The target is a nuclear transport factor 2 family protein from Mycobacteriales, possibly a single domain of it.

Target sequence: MSKFLEMFRNATLDGDAKSMREALDPDVVLMSPLSGRLVFHGRSDLSILLPAAYAALSGLRWTREIGAGNERVLLAEATIGRWHLTEALVVELSDDGRIRKLVPHIRPWLALNALAVRLLPTMARHPGLFARAGSSPD

Starting minibinder, 83 residues: PTLIQLMIARGREILERFDGMDKKERRENVLAFAKAYIEVHKGGDQDFIDEVEYAVLNGSDEDVREVARIFLKLAEFKDKMAQ

The predicted pose of the binder on its target:
Amino acid sequence: MSKFLEMFRNATLDGDAKSMREALDPDVVLMSPLSGRLVFHGRSDLSILLPAAYAALSGLRWTREIGAGNERVLLAEATIGRWHLTEALVVELSDDGRIRKLVPHIRPWLALNALAVRLLPTMARHPGLFARAGSSPD
Amino acid sequence: PTLIQLMIARGREILERFDGMDKKERRENVLAFAKAYIEVHKGGDQDFIDEVEYAVLNGSDEDVREVARIFLKLAEFKDKMAQ
């Protein structure tokens, strides 16, 4: 069991942005659940995105962890506004146990879009965040 | 004006008039708006249409307002990204 993965889960429940950041590999990537063309890179950008995303959820519960070694799937339930949502978060860990890749899968579609809308003020405050995610890596 | 700009104008009108609408008007206007968005941007996917219909028909007036707000914000974001 990764100490950093446990740190990450607890940080999402507590709104602890510092611990969320600490759990991430410097070169972490997140594949957006909204589009395969939207990929967030780097601990700096994800330290803005992830606290904002989890802050939009109410009643977050991590219900199950599946997998072994450096590959895990974490299952969660939460509410956004009045709508129930579920997340399957695919995680790859680096050799030191920090989170190297996050692939969230979120259902249902209306709840996913409600989350996206709630993130728009964060994107407005950090205009490079979305632009970098939509561009090709160098 | 572009199609997305017309959708934005329509969504804003719905939200501006919302408090003056009765329950039936609210649901009819918001469903038509959300379905137009799904037709244009999601290929008219029936699963998405069914989800929105369920939320609007079984939701409170404030839930219906929130559906309109969600689709307006999605349309505004698409317009911003096209610029």

The site on the target is largely helical and hydrophobic, including Trp83, Trp109, Leu110, Val117, Leu120 and Phe130, with positive charges at Arg82 and Arg118. The binder meets it mainly through helices 3 and 4.

All structures and binding outcomes here are predicted, not measured. Each design makes replacements in the reference, the best binder so far.

## Design 1

What happens with valine in place of Glu51, tyrosine in place of Phe71 and arginine in place of Leu74?

Result: The design ranks far lower than the starting reference. The original residues touch target Pro108, Trp109, Leu110, Asn113 and Val117. The variant cannot be placed reliably, and no single replacement can be blamed.

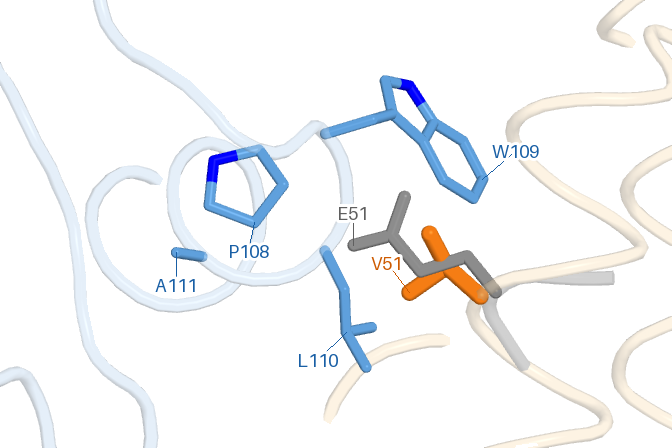
Valine in place of Glu51, overlaid on the earlier pose near target Pro108, Trp109 and Leu110 (old side chain gray, new orange, target blue). Each close-up shows one of several predicted models, with close polar atoms joined by dashes; the text follows the consensus of the predictions, so the two can differ.

## Design 2

How does glutamate fare in place of Lys73, on helix 4?

Result: It underperforms in silico. Both side chains touch target Val117, and binder Glu62 gains contact with target Arg82, so the contacts leave the drop unexplained.

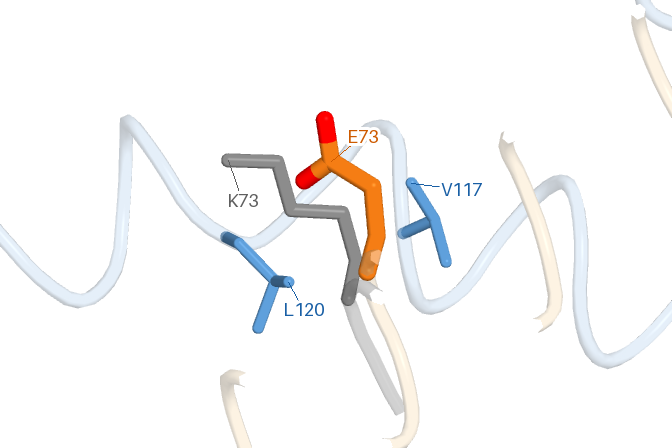
Glutamate in place of Lys73, near target Val117 and Leu120.

## Design 3

What about tryptophan in place of Phe48, tyrosine in place of Glu66 and valine in place of Leu74?

Result: This combination ranks far lower. The reference residues meet target Trp109, Trp83, Asn113 and Val117, and Glu66 forms a salt bridge with target Arg118. Tyrosine lacks that charge, but without a dependable pose the cause stays open.

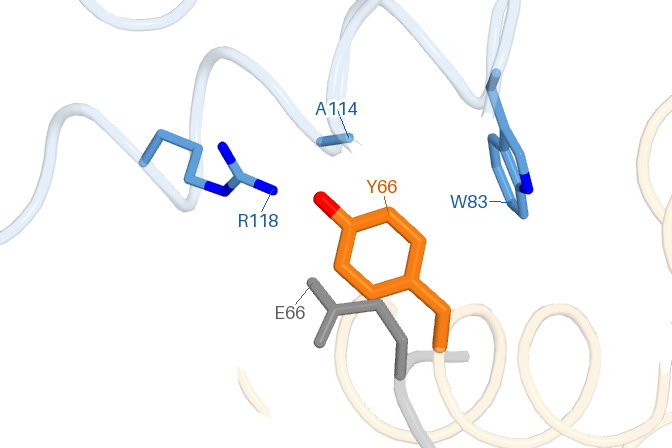
Tyrosine in place of Glu66, near target Trp83, Ala114 and Arg118.

## Design 4

What does threonine do in place of Leu74, on helix 4?

Result: The design ranks lower. Leucine rests against target Asn113 and Val117, which threonine only grazes. The shorter, more polar side chain probably fills this space poorly.

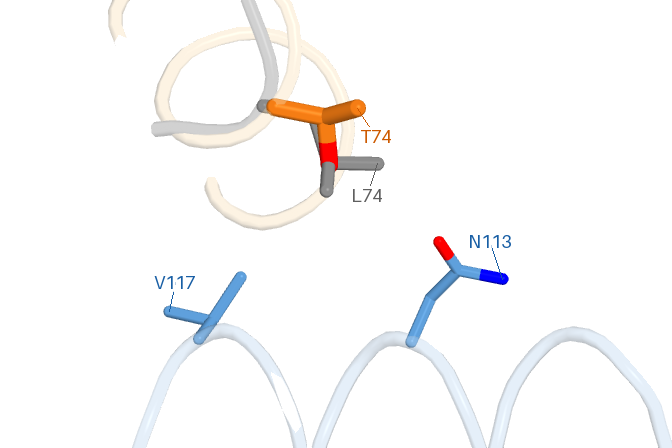
Threonine in place of Leu74, near target Asn113 and Val117.

## Design 5

How does lysine compare in place of Phe48, on helix 3?

Result: It ranks far higher and becomes the reference. Both residues lie against target Trp109, and binder Phe77 gains contact with target Pro137. Lysine may suit the indole ring by offering both a flexible hydrocarbon stem and a positive charge.

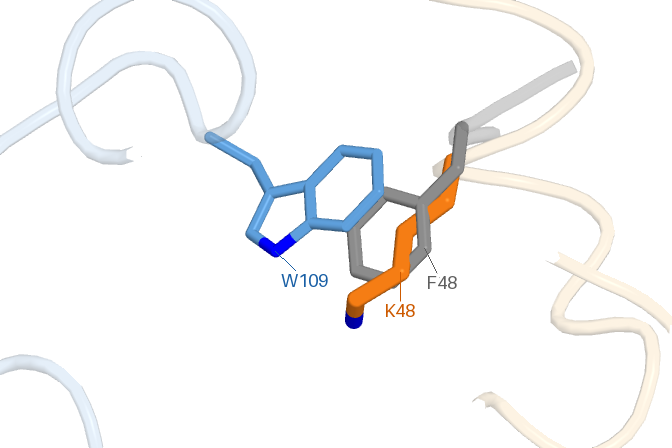
Lysine in place of Phe48, beside target Trp109.

## Design 6

What follows from tryptophan in place of Phe71, on helix 4?

Result: The design underperforms by a wide margin in silico. Either ring touches target Trp109 and Leu110, but binder Phe77 loses target Pro137. The larger ring may shift how the helix sits.

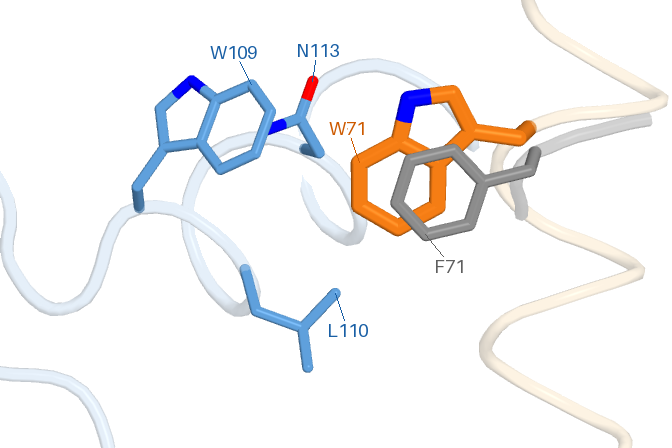
Tryptophan in place of Phe71, near target Trp109, Leu110 and Asn113.

## Design 7

What about serine in place of Lys48?

Result: Serine ranks far lower. It still touches target Trp109, while binder Phe77 loses target Pro137. Since phenylalanine also trails lysine here, length combined with charge plausibly matters more than contact alone.

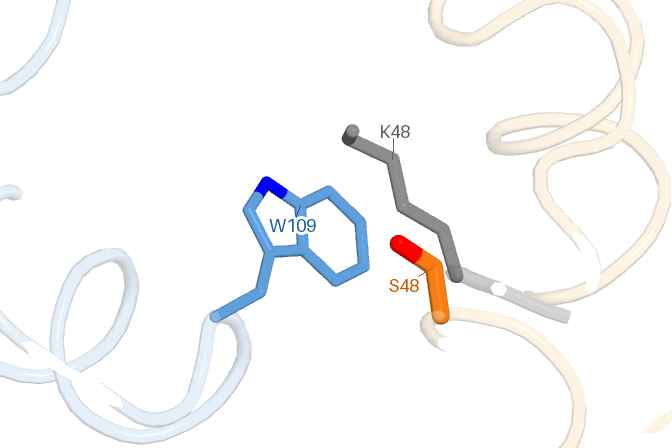
Serine in place of Lys48, beside target Trp109.

## Design 8

How does phenylalanine fare in place of Leu74?

Result: It ranks far lower. The ring keeps leucine's contacts with target Asn113 and Val117 and adds target Ala116. Together with the threonine result, this suggests that size and shape count for more here than extra contact.

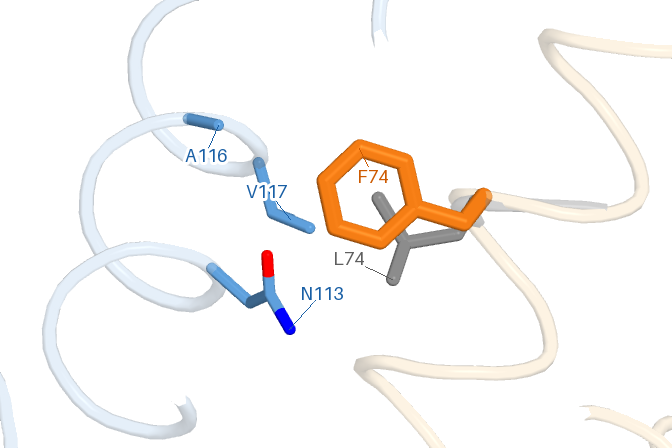
Phenylalanine in place of Leu74, near target Asn113, Ala116 and Val117.

## Design 9

What does leucine do in place of Ala75, on helix 4?

Result: The design outperforms the reference in silico, and Leu75 is carried forward. Neither residue consistently touches the target, and binder Phe77 loses target Pro137, so contacts do not explain the gain. Leucine might improve the binder's internal packing.

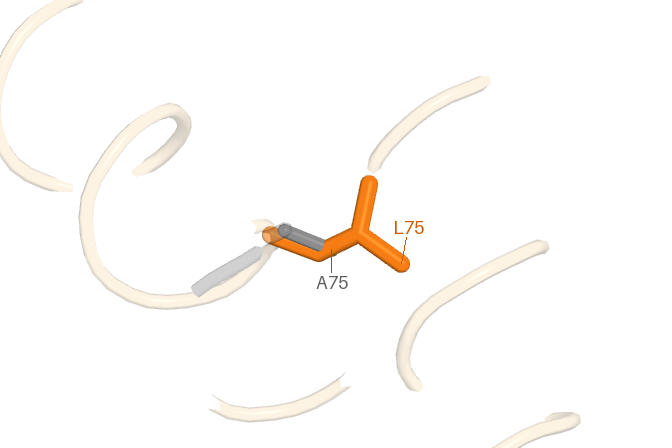
Leucine in place of Ala75, with no target residue close enough to show.

## Design 10

What happens with valine in place of Met81, late in helix 4?

Result: The ranking is essentially unchanged, and the reference keeps methionine. Both residues meet target Phe130, which seems to accept either hydrophobic partner.

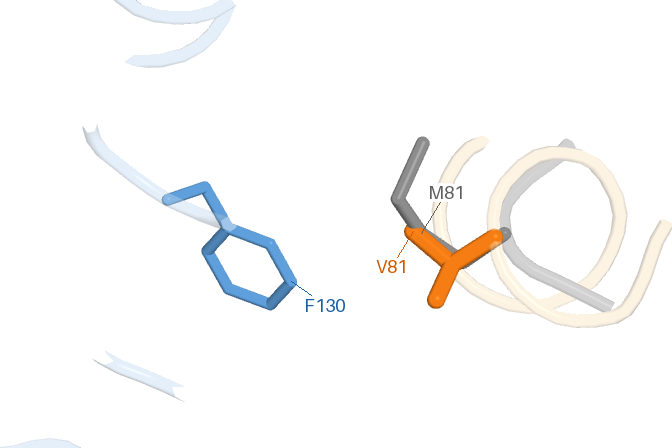
Valine in place of Met81, beside target Phe130.

## Design 11

How does valine in place of Glu51, on helix 3, fare alone?

Result: It ranks lower. Glutamate lies against target Pro108, Trp109 and Leu110 and hydrogen-bonds to the backbone of the latter two. Valine only brushes Leu110, and its side chain cannot make those bonds, a likely reason for the drop.

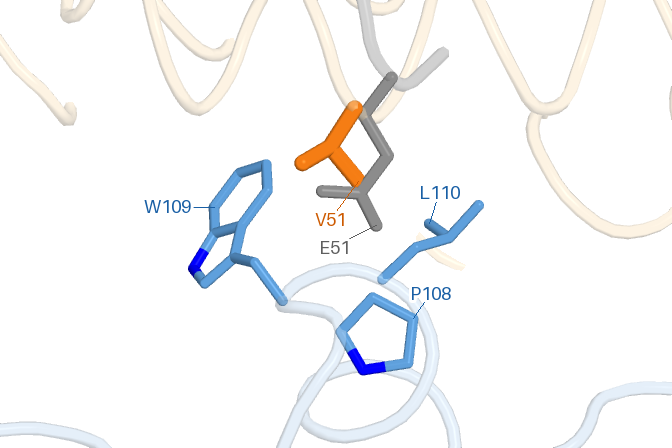
Valine in place of Glu51, near target Pro108, Trp109 and Leu110.

## Design 12

What comes of lysine in place of Arg27, glutamate in place of Lys42 and aspartate in place of Glu66?

Result: The design ranks higher, and all three replacements enter the reference. Position 27, on helix 2, makes no lasting target contact either way, and loop position 42 stays against target Trp109. Where Glu66 simply touches target Trp83, the shorter Asp66 hydrogen-bonds to it and contacts target Arg82. Binder Tyr37 and Val52 now reach target Trp109, and binder Ala55 reaches target Trp83. The fit appears closer, though no one replacement can take the credit.

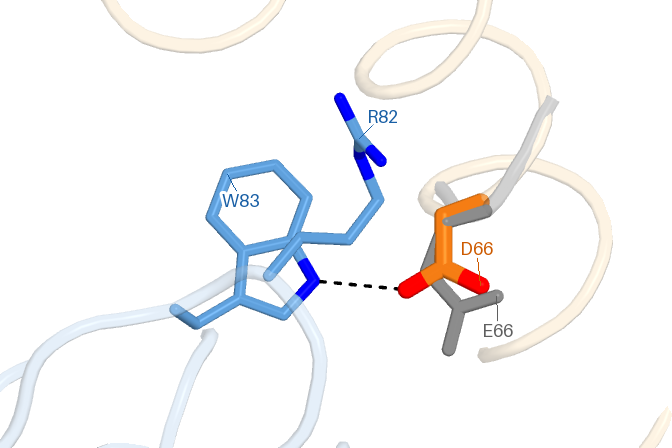
Aspartate in place of Glu66, near target Arg82 and Trp83.

## Design 13

What about asparagine in place of Asp63, glutamate in place of Asp66 and valine in place of Leu74, all on helix 4?

Result: Together they underperform heavily in silico. Neutral Asn63 touches target Arg82 without aspartate's salt bridge, Glu66 lacks the hydrogen bond to target Trp83, and Val74 scarcely reaches target Asn113 and Val117. Binder Val52, Ala55 and Ser60 also lose contacts. Any of these losses could contribute.

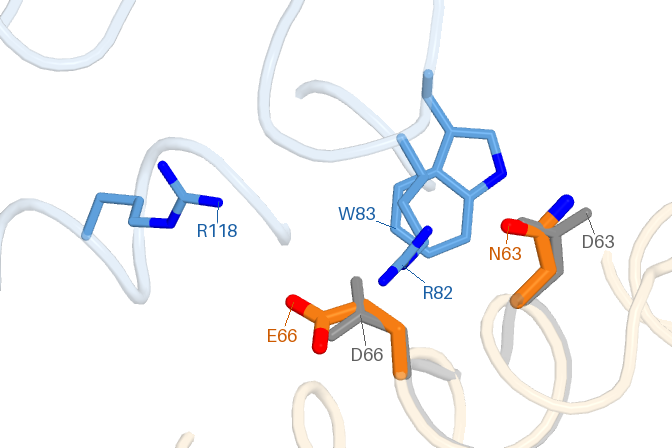
Asparagine in place of Asp63 and glutamate in place of Asp66, near target Arg82, Trp83 and Arg118.

## Design 14

What does proline do in place of Phe77, on helix 4?

Result: The design ranks far lower. Phenylalanine sits against target Leu120 and Phe130, whereas proline holds no regular contact, and binder Ile70 loses target Val117. Lacking a backbone amide hydrogen, proline may also distort the helix.

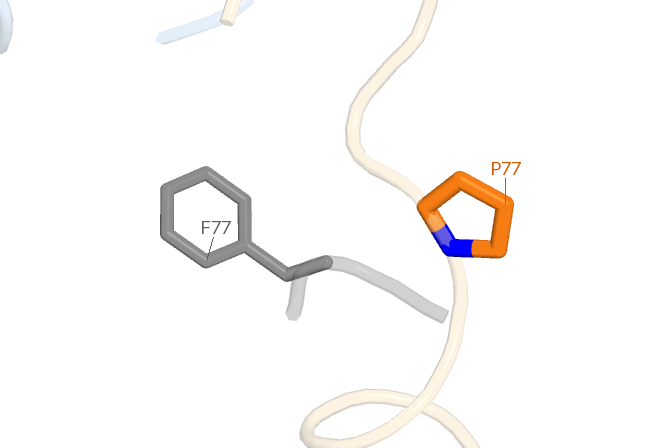
Proline in place of Phe77, with the old binder overlaid on the new pose and no target residue close enough to show.

## Design 15

What happens with asparagine in place of Glu42, serine in place of Ala55 and methionine in place of Glu62?

Result: This set ranks lower. Positions 42 and 55 keep their respective target partners, Trp109 and Trp83. Met62 packs against target Arg82 and makes a backbone hydrogen bond with it, where glutamate hardly reaches. However, binder Ser60 loses its hydrogen bond to that arginine, and binder Val52 and Asp63 lose their tryptophan contacts, which may outweigh the additions.

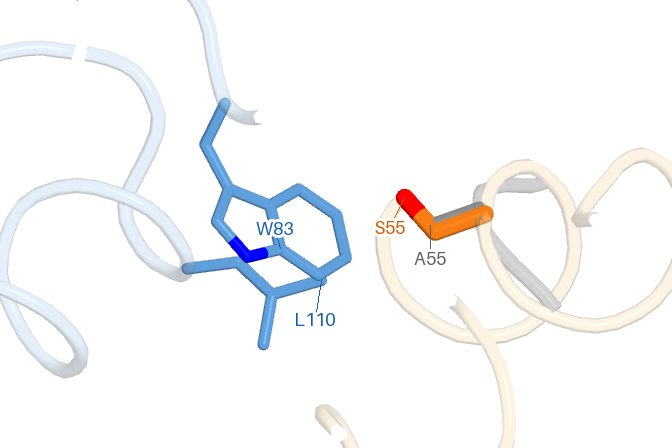
Serine in place of Ala55, near target Trp83 and Leu110.

## Design 16

How does phenylalanine compare in place of Ala55, on helix 3?

Result: It underperforms in silico. The ring keeps target Trp83 and, along with binder Val52, gains target Leu110. Yet binder Tyr37, Ser60 and Asp63 lose contacts with target Trp109, Arg82 and Trp83, respectively, suggesting that the bulk displaces other parts of the interface.

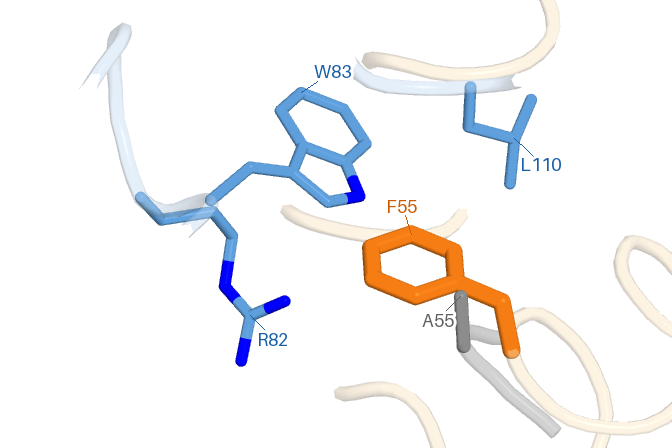
Phenylalanine in place of Ala55, near target Arg82, Trp83 and Leu110.

## Design 17

What about isoleucine in place of Asp66?

Result: Isoleucine ranks lower. It touches target Arg82 and Trp83 but cannot reproduce aspartate's hydrogen bond. Binder Tyr37, Ala55 and Asp63 also lose their tryptophan contacts, so that bond may help seat the binder.

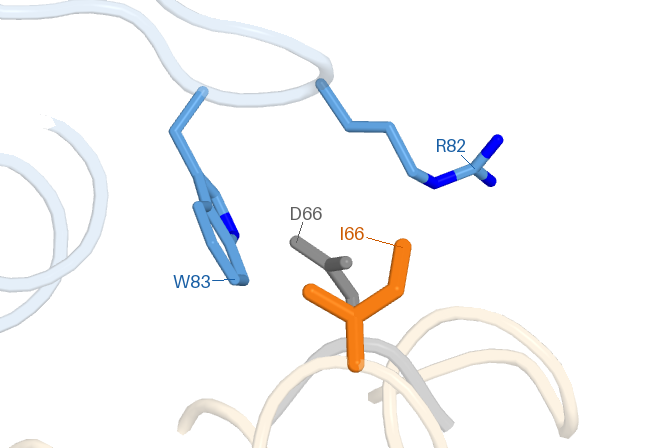
Isoleucine in place of Asp66, near target Arg82 and Trp83.

## What the predictions favor

Design 12 is the best overall and ranks far higher than the start. It carries Lys27, Glu42, Lys48, Asp66 and Leu75, and its interface is predicted with confidence.

Final sequence: PTLIQLMIARGREILERFDGMDKKERKENVLAFAKAYIEVHEGGDQDKIDEVEYAVLNGSDEDVRDVARIFLKLLEFKDKMAQ

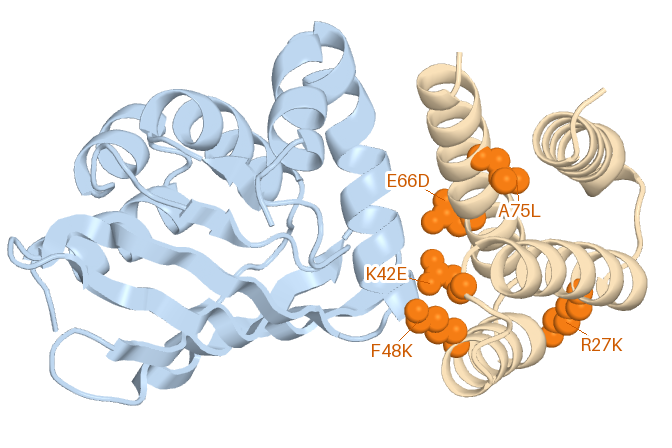
The final complex, with the target pale blue, the binder pale orange and side chains that differ from the start as orange spheres.

The predictions favor a binder that surrounds both tryptophans of the site. At target Trp109, they prefer lysine at binder position 48, phenylalanine over tryptophan at 71, and glutamate at 51 to hydrogen-bond with the target backbone. At target Arg82 and Trp83, they favor a small alanine at 55 and a hydrogen-bonding aspartate at 66, accompanied by polar contacts from binder Ser60 and Asp63.

Further along binder helix 4, the modelled interface is mostly hydrophobic: Ile70 and Leu74 meet target Asn113 and Val117, and Phe77 meets target Leu120 and Phe130. Binder position 81 accepts methionine or valine, and leucine is preferred to alanine at 75, outside the interface.

The predictions disfavor shrinking or enlarging binder Leu74, reversing the charge at 73, putting proline at 77, and trading the hydrogen-bonding carboxylates at 51 or 66 for hydrophobic side chains.